Client: A glutamate near the target's C-terminus stands out, since the starting nanobody meets both its backbone and its charged side chain. The target is the proteic killer suppression protein from Chitinophagaceae.

Target sequence: MEIVFKNQELEDIFRTGKETGKPRYGQVIVKAFVKTVIILKRAPNTMLLTKLRSLHFEALKHDLKGYHSVRVNDQYRLVFKVVKKGLKVRIMVETIEIYSLEDYH

Starting nanobody: QLQLVETGGGLVKPGGSLRLSCVVSGFPVGIQNWAWVRQAPGKELEWVSSINGLRGTTYYEDSVKGRFTISTDNAKNTLYLQMSSLKPEDTAVYYCARAYGPRGNFEYWGQGTQVTVSS

How do they fit together?

Consultant: That is target Glu102, numbering each chain sequentially rather than by an antibody scheme. Binder Asn33 hydrogen-bonds to it through the backbone, and binder Arg98 pairs with its charge. CDR1 and CDR2 cover a largely hydrophobic patch, while CDR3 reaches target Arg24. All structures and outcomes here are computed predictions about the interface, not measurements.

Client: Would the p.Pro28Asp variant bind better or worse than the start, our initial reference?

Consultant: Far worse, by prediction. Binder Pro28 in CDR1 rests against target Tyr67 and Tyr99, and with aspartate no reliable complex emerges. A carboxylate probably pays too much to shed water beside those rings.

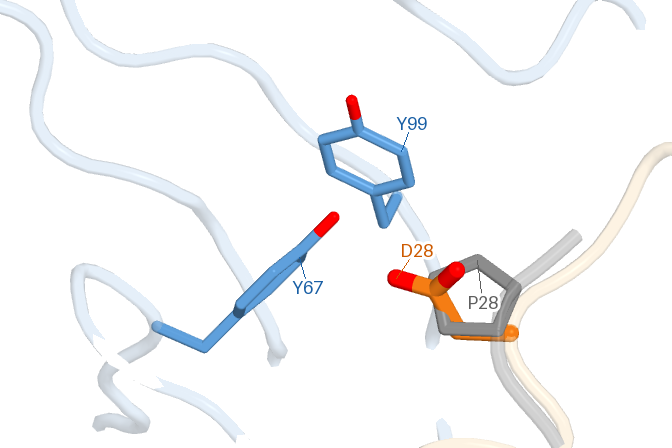
The p.Pro28Asp variant laid onto the reference pose by target Tyr67 and Tyr99, with the old side chain gray, the new one orange and target residues blue. Only one of the repeated predictions is pictured each time, with dashes for its possible hydrogen bonds; the text goes by what most predictions agree on, which may be fewer bonds.

Client: Could you estimate whether p.Thr57Asn with p.Tyr100Val strengthens, weakens or preserves binding?

Consultant: Weakens it greatly, by this estimate. Binder Thr57 in CDR2 only grazes target His105, whereas binder Tyr100 in CDR3 lies against target Arg24 and Tyr25 and hydrogen-bonds to the arginine. The variant cannot be placed confidently. Losing the ring is a plausible cause, but the mutations aren't separated.

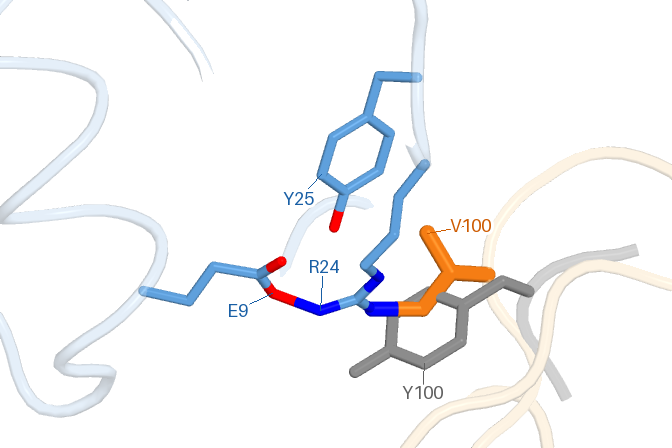
Mutation p.Tyr100Val near target Glu9, Arg24 and Tyr25.

Client: Does p.Gln32Leu favour binding or disfavour it?

Consultant: Favours it, in the model, and this becomes the reference. Binder Gln32 in CDR1 leans on target Glu102, while leucine just brushes it and Ser100. Binder Glu107 gains a salt bridge to target Lys22, and binder Tyr100 leaves target Tyr25. The local contacts don't explain the gain.

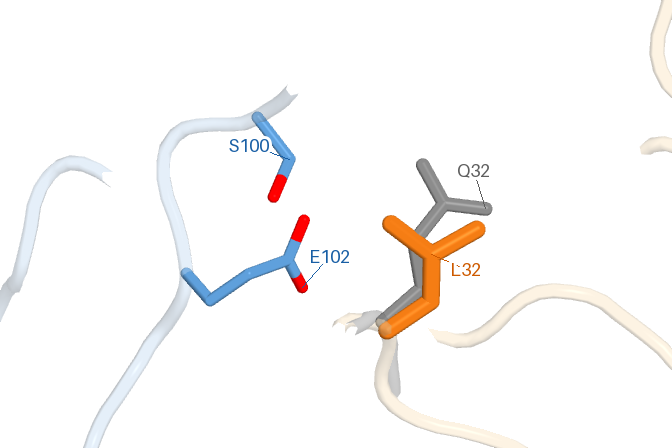
Mutation p.Gln32Leu beside target Ser100 and Glu102.

Client: Would p.Pro28Leu with p.Asn52Phe bind better or worse?

Consultant: Far worse than the reference, as predicted, with no dependable binding mode. Binder Pro28 touches target Tyr67, and binder Asn52 in CDR2 hydrogen-bonds to the target backbone at Asp103 and Tyr104. A phenylalanine side chain cannot make those bonds, though added bulk at either position could also matter.

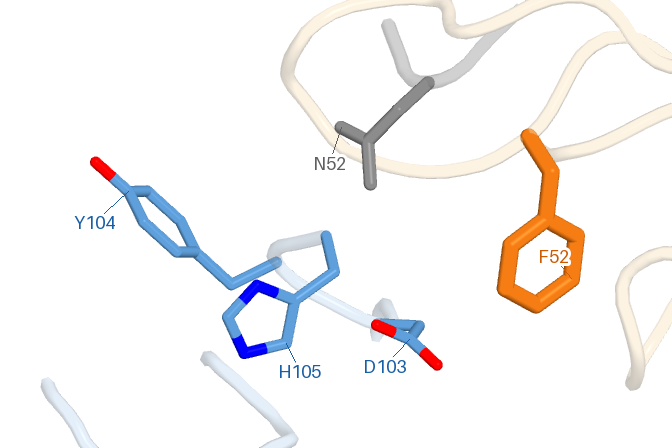
Mutation p.Asn52Phe beside target Asp103, Tyr104 and His105.

Client: What is your estimate for p.Arg55Lys?

Consultant: It preserves binding, by this estimate, so the reference stays. At this CDR2 position both side chains lie against target Tyr104. Each offers a long aliphatic stem and a positive tip, apparently serving that ring equally well.

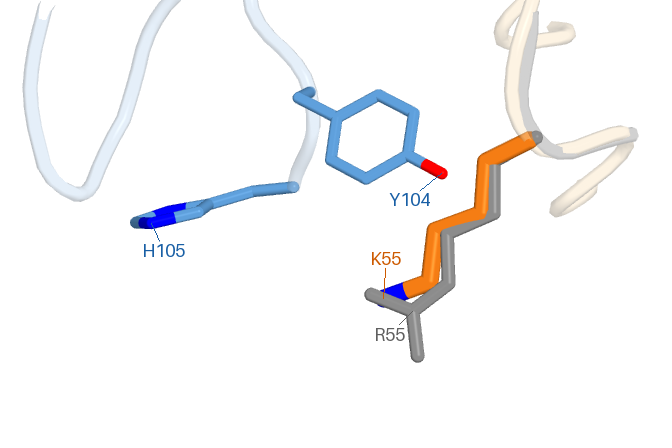
Mutation p.Arg55Lys near target Tyr104 and His105.

Client: Does p.Asn33Asp with p.Tyr100Lys favour binding or disfavour it?

Consultant: Strongly disfavours it, by prediction, leaving the docking uncertain. Binder Asn33 in CDR1 hydrogen-bonds to the backbone of target Asp103, and binder Tyr100 rests on target Arg24. Aspartate loses the amide donor near acidic residues, while lysine brings positive charge toward an arginine. Either could be responsible.

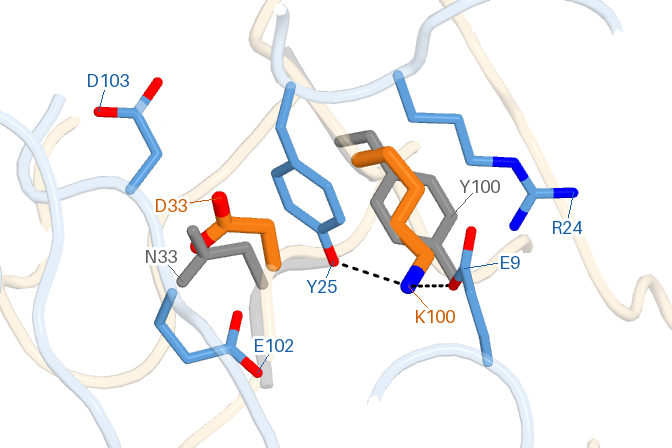
Mutations p.Tyr100Lys and p.Asn33Asp with target Arg24, Tyr25, Glu102 and Asp103.

Client: Would p.Ile31Pro with p.Tyr108Thr bind better or worse?

Consultant: Neither; predicted binding is about the same, and the pair isn't kept. Binder Ile31 in CDR1 contacts target Tyr67, Val79 and Tyr99, with a backbone hydrogen bond to Ser100. Proline lacks that bond and sits against target Leu60, Leu64 and Val79. In CDR3, threonine loses binder Tyr108's faint touch on target Arg24. New packing by binder Phe27 and Leu32 may compensate.

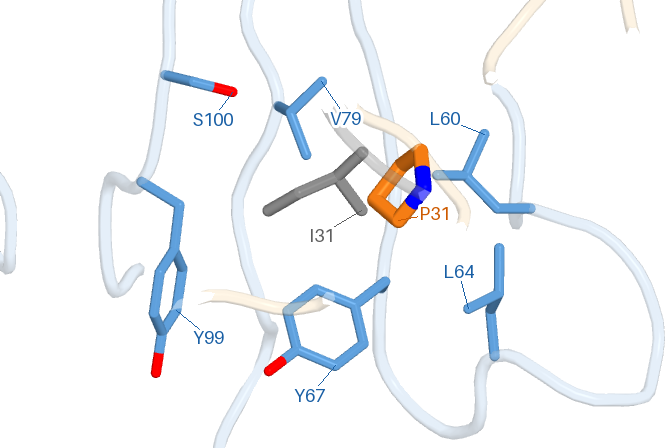
Mutation p.Ile31Pro among target Leu60, Leu64, Tyr67, Val79, Tyr99 and Ser100.

Client: Would you expect p.Pro28Ala to strengthen, weaken or preserve binding?

Consultant: Preserve it, by this estimate, so proline stays. Alanine still meets target Tyr67, and contacts appear elsewhere, including a hydrogen bond from binder Tyr100 to target Glu9. Set beside the aspartate trial, this suggests that a small nonpolar side chain suffices, even without proline's rigid ring.

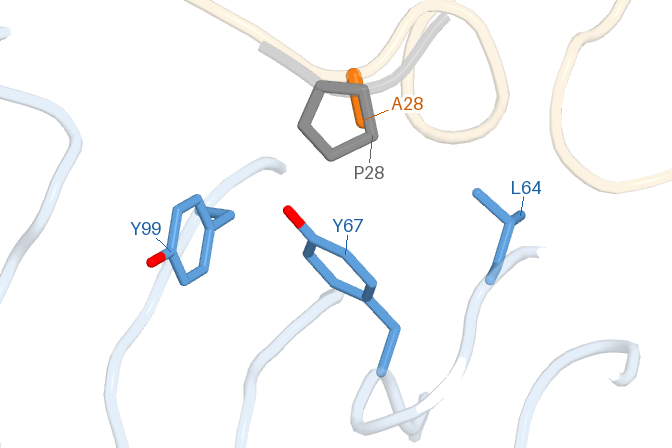
Mutation p.Pro28Ala near target Leu64, Tyr67 and Tyr99.

Client: Does p.Ile31Phe with p.Arg98Asn favour binding or disfavour it?

Consultant: Disfavours it heavily in the model, which finds no convincing arrangement. Phenylalanine may crowd binder Ile31's place against target Tyr67, Val79 and Tyr99. In CDR3, short, neutral asparagine cannot replace binder Arg98's salt bridge to target Glu102. This trial can't apportion the damage.

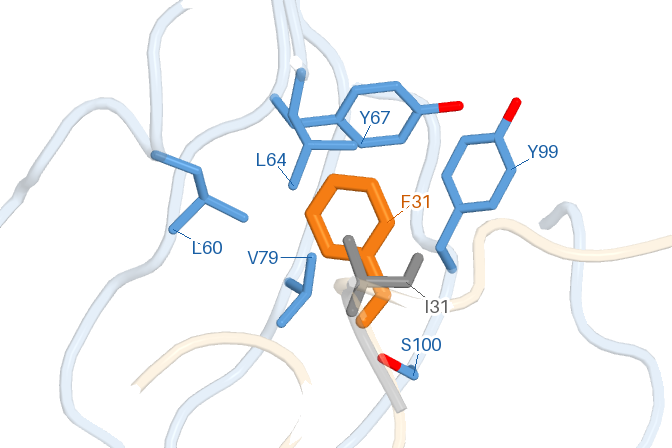
The p.Ile31Phe variant laid onto the reference pose near target Tyr67, Val79 and Tyr99.

Client: Would p.Asn33His alone bind better or worse?

Consultant: Far worse, by prediction, with no trustworthy placement. Binder Asn33's compact amide reaches the backbone of target Asp103. Histidine can hydrogen-bond too, so size and geometry probably matter here as well as polarity.

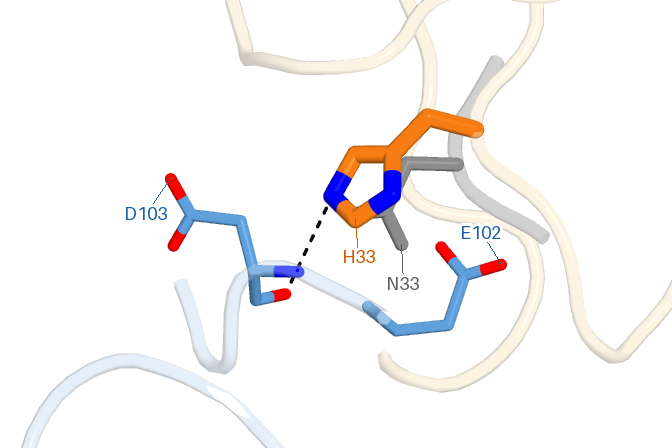
Mutation p.Asn33His beside target Glu102 and Asp103.

Client: And your estimate for p.Asn33Ile with p.Tyr100Val?

Consultant: Much weaker predicted binding, and again an unsettled complex. Isoleucine's side chain cannot hydrogen-bond to target Asp103, and valine offers target Arg24 no flat ring. Both losses are plausible contributors.

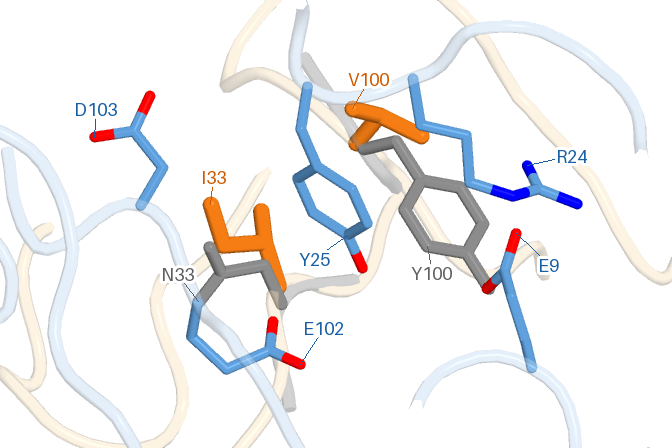
The p.Tyr100Val and p.Asn33Ile variant laid onto the reference pose near target Arg24, Tyr25, Glu102 and Asp103.

Client: Does p.Trp34Met with p.Arg55Lys favour binding or disfavour it?

Consultant: Favours it, as computed, and both enter the reference. Binder residue 34 in CDR1 has no persistent target contact either way, and binder Lys55 keeps arginine's contact with target Tyr104. Since lysine alone is neutral, methionine probably matters, perhaps by reshaping the loop. The contacts offer no explanation: binder Ile31 loses its packing on target Tyr67 and its bond to Ser100, and binder Tyr59 its bond to target His105.

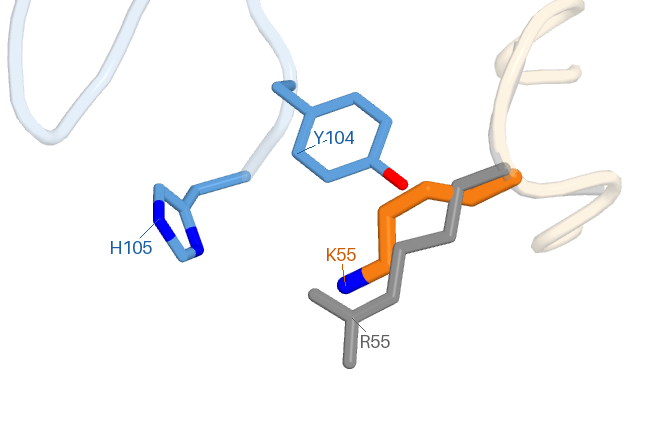
Mutation p.Arg55Lys beside target Tyr104 and His105.

Client: Would p.Met34Trp with p.Asn105Pro bind better or worse?

Consultant: Far worse than the reference, by prediction, with its position on the target unresolved. Neither binder Met34 nor Asn105 steadily touches the target, so the cause looks indirect. Tryptophan may undo the previous gain, and proline may distort the CDR3 backbone.

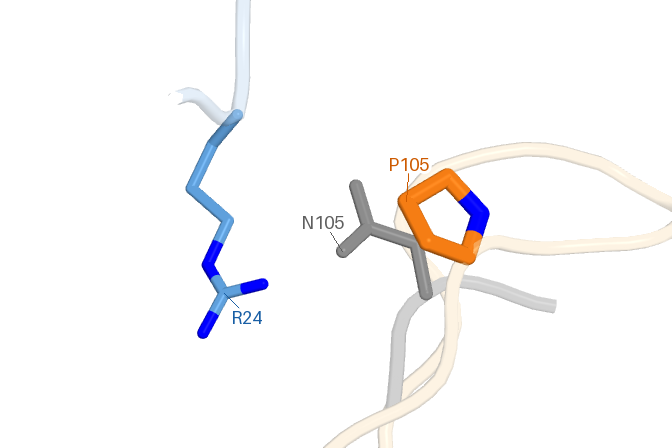
Mutation p.Asn105Pro near target Arg24.

Client: Could you estimate the effect of p.Arg98Lys with p.Tyr100Phe?

Consultant: It strengthens binding, by this estimate, and both are carried forward. Binder Lys98 retains the salt bridge to target Glu102, and binder Phe100 still lies on target Arg24, while binder Leu54 slips off target Glu102. Charge and ring both survive, perhaps with a better fit, but neither mutation can take sole credit.

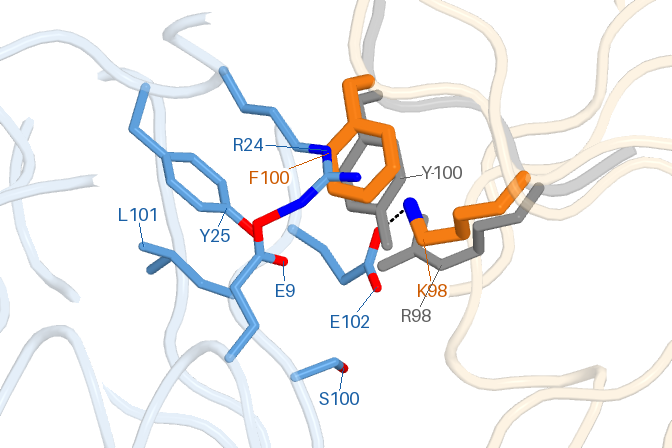
Mutations p.Tyr100Phe and p.Arg98Lys with target Arg24, Tyr25 and Glu102.

Client: Does p.Glu107Ala favour binding or disfavour it?

Consultant: Favours it, in the prediction, giving a new reference. Binder Glu107 in CDR3 forms a salt bridge with target Arg24, which alanine hardly reaches, but binder Tyr108 gains a hydrogen bond to target Glu9. Salt bridges often yield little after the cost of displacing water, and removing this one may let the loop settle differently.

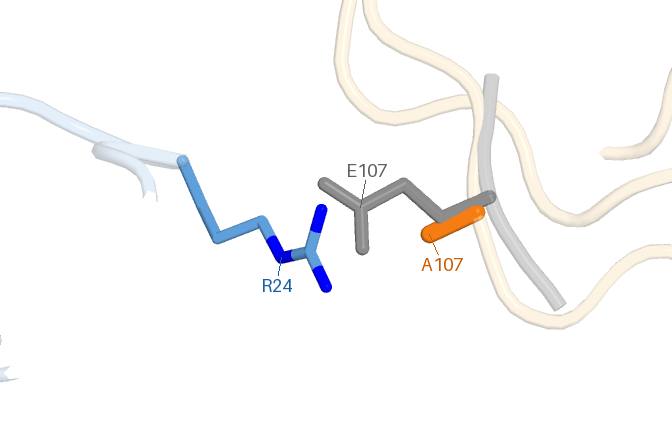
Mutation p.Glu107Ala beside target Arg24.

Client: Would the p.Leu32Tyr variant bind better or worse?

Consultant: Far worse, as modelled. Binder Leu32 only skims target Ser100 and Glu102, whereas tyrosine presses against that serine. Binder Phe27 shifts from target Asn7 to Lys6, and binder Tyr108 loses its bond to target Glu9. The larger ring may nudge the whole interface out of place.

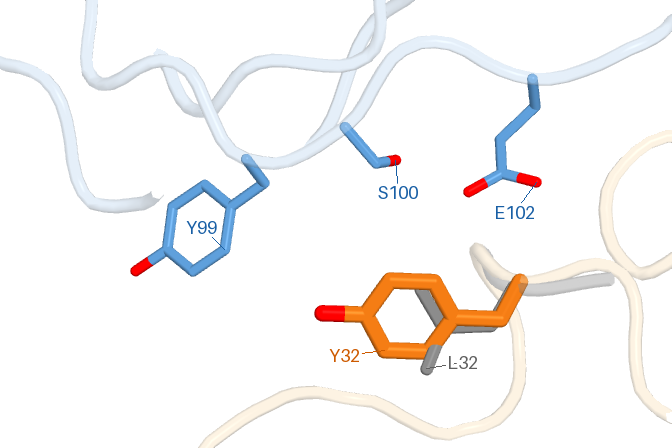
Mutation p.Leu32Tyr near target Tyr99, Ser100 and Glu102.

Client: Does p.Lys55Arg strengthen, weaken or preserve binding?

Consultant: Preserves it, by this estimate, and lysine stays. Either residue rests on target Tyr104, which supports the inference that binder Met34 drives the earlier paired gain.

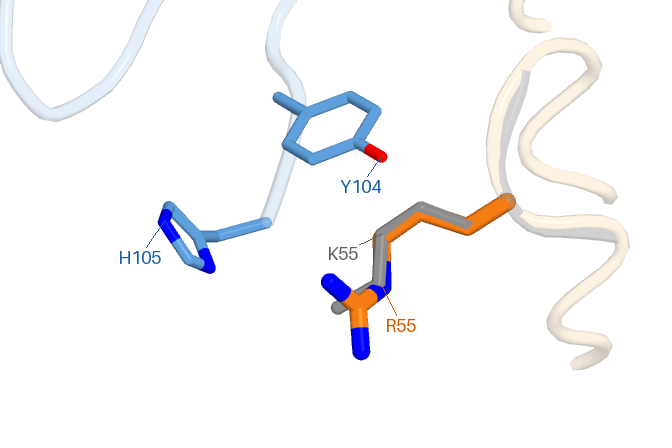
Mutation p.Lys55Arg near target Tyr104 and His105.

Client: Does p.Phe106Asp favour binding or disfavour it?

Consultant: Disfavours it, by prediction. Binder Phe106 in CDR3 makes no lasting target contact, while aspartate forms a salt bridge with target Lys22. Binder Leu54 also gains target Arg77, but binder Tyr108 loses its bond to target Glu9. Phenylalanine may support the loop's shape in a way that outweighs the new charge pair.

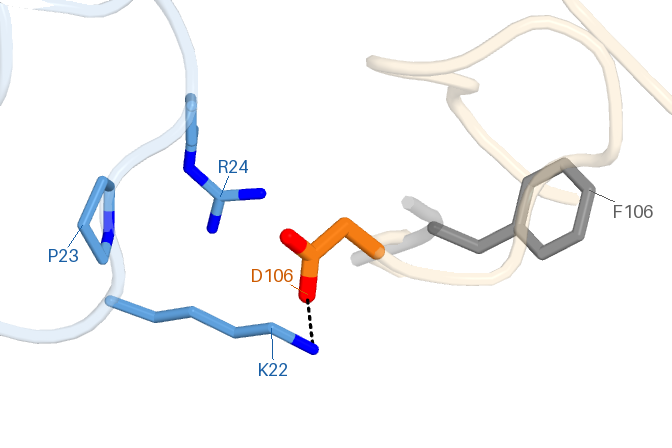
Mutation p.Phe106Asp beside target Lys22, Pro23 and Arg24.

Client: Would p.Leu54Phe with p.Asn105Glu bind better or worse?

Consultant: Far worse than the reference, as computed. In CDR2, phenylalanine keeps binder Leu54's contacts with target Leu60, Val79 and Tyr104 and adds Glu102. Binder Asn105 by now hydrogen-bonds to the backbone of target Arg24, whereas glutamate merely grazes target Pro23. Binder Ile31, Asn52 and Tyr59 gain contacts too, so a busier interface need not be better. The lost bond, the new charge or crowding could each contribute.

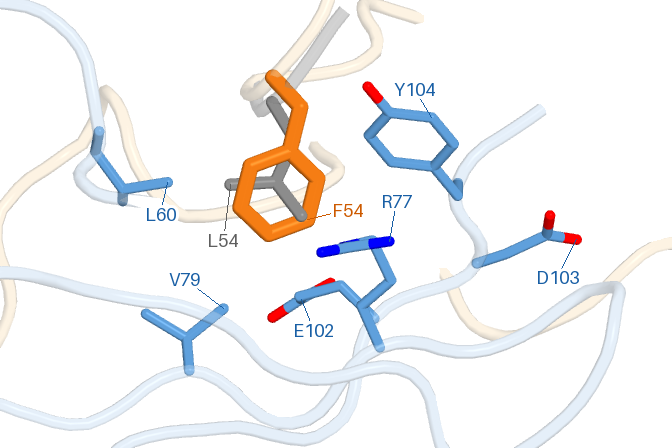
Mutation p.Leu54Phe among target Leu60, Val79, Glu102 and Tyr104.

Client: Which design comes out best overall?

Consultant: The one carrying p.Gln32Leu, p.Trp34Met, p.Arg55Lys, p.Arg98Lys, p.Tyr100Phe and p.Glu107Ala. Its predicted binding is far better than the start's, and its interface is modelled with confidence.

Its sequence is: QLQLVETGGGLVKPGGSLRLSCVVSGFPVGILNMAWVRQAPGKELEWVSSINGLKGTTYYEDSVKGRFTISTDNAKNTLYLQMSSLKPEDTAVYYCAKAFGPRGNFAYWGQGTQVTVSS

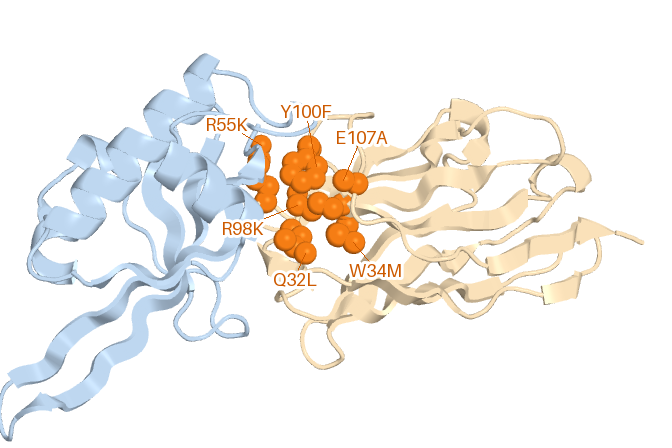
The whole final complex, with the target pale blue, the binder pale orange and side chains that differ from the start as orange spheres.

Client: So what does this target want from a binder?

Consultant: The predictions favour nonpolar cover over target Leu60, Leu64, Tyr67, Val79 and Tyr99, supplied by binder Phe27, Pro28, Ile31 and Leu54, with alanine also acceptable at 28. They favour compact amides at binder 33 and 52 for the backbone of target Asp103, a positive charge at binder 98 for target Glu102, and an aromatic ring at binder 100 against target Arg24 and Tyr25. The evidence at 31, 52, 54, 98 and 100 comes only from paired mutations.

Around that core, either lysine or arginine at binder 55 suits target Tyr104, and binder Asn74, Asn105 and Tyr108 hydrogen-bond to target Asp63, Arg24 and Glu9, respectively. Binder Leu32, Met34, Phe106 and Ala107 are favoured despite little direct contact. The predictions argue against aspartate at binder 28 or 106, tyrosine at 32, and replacing Asn33, and against assuming that an added contact or salt bridge is an improvement.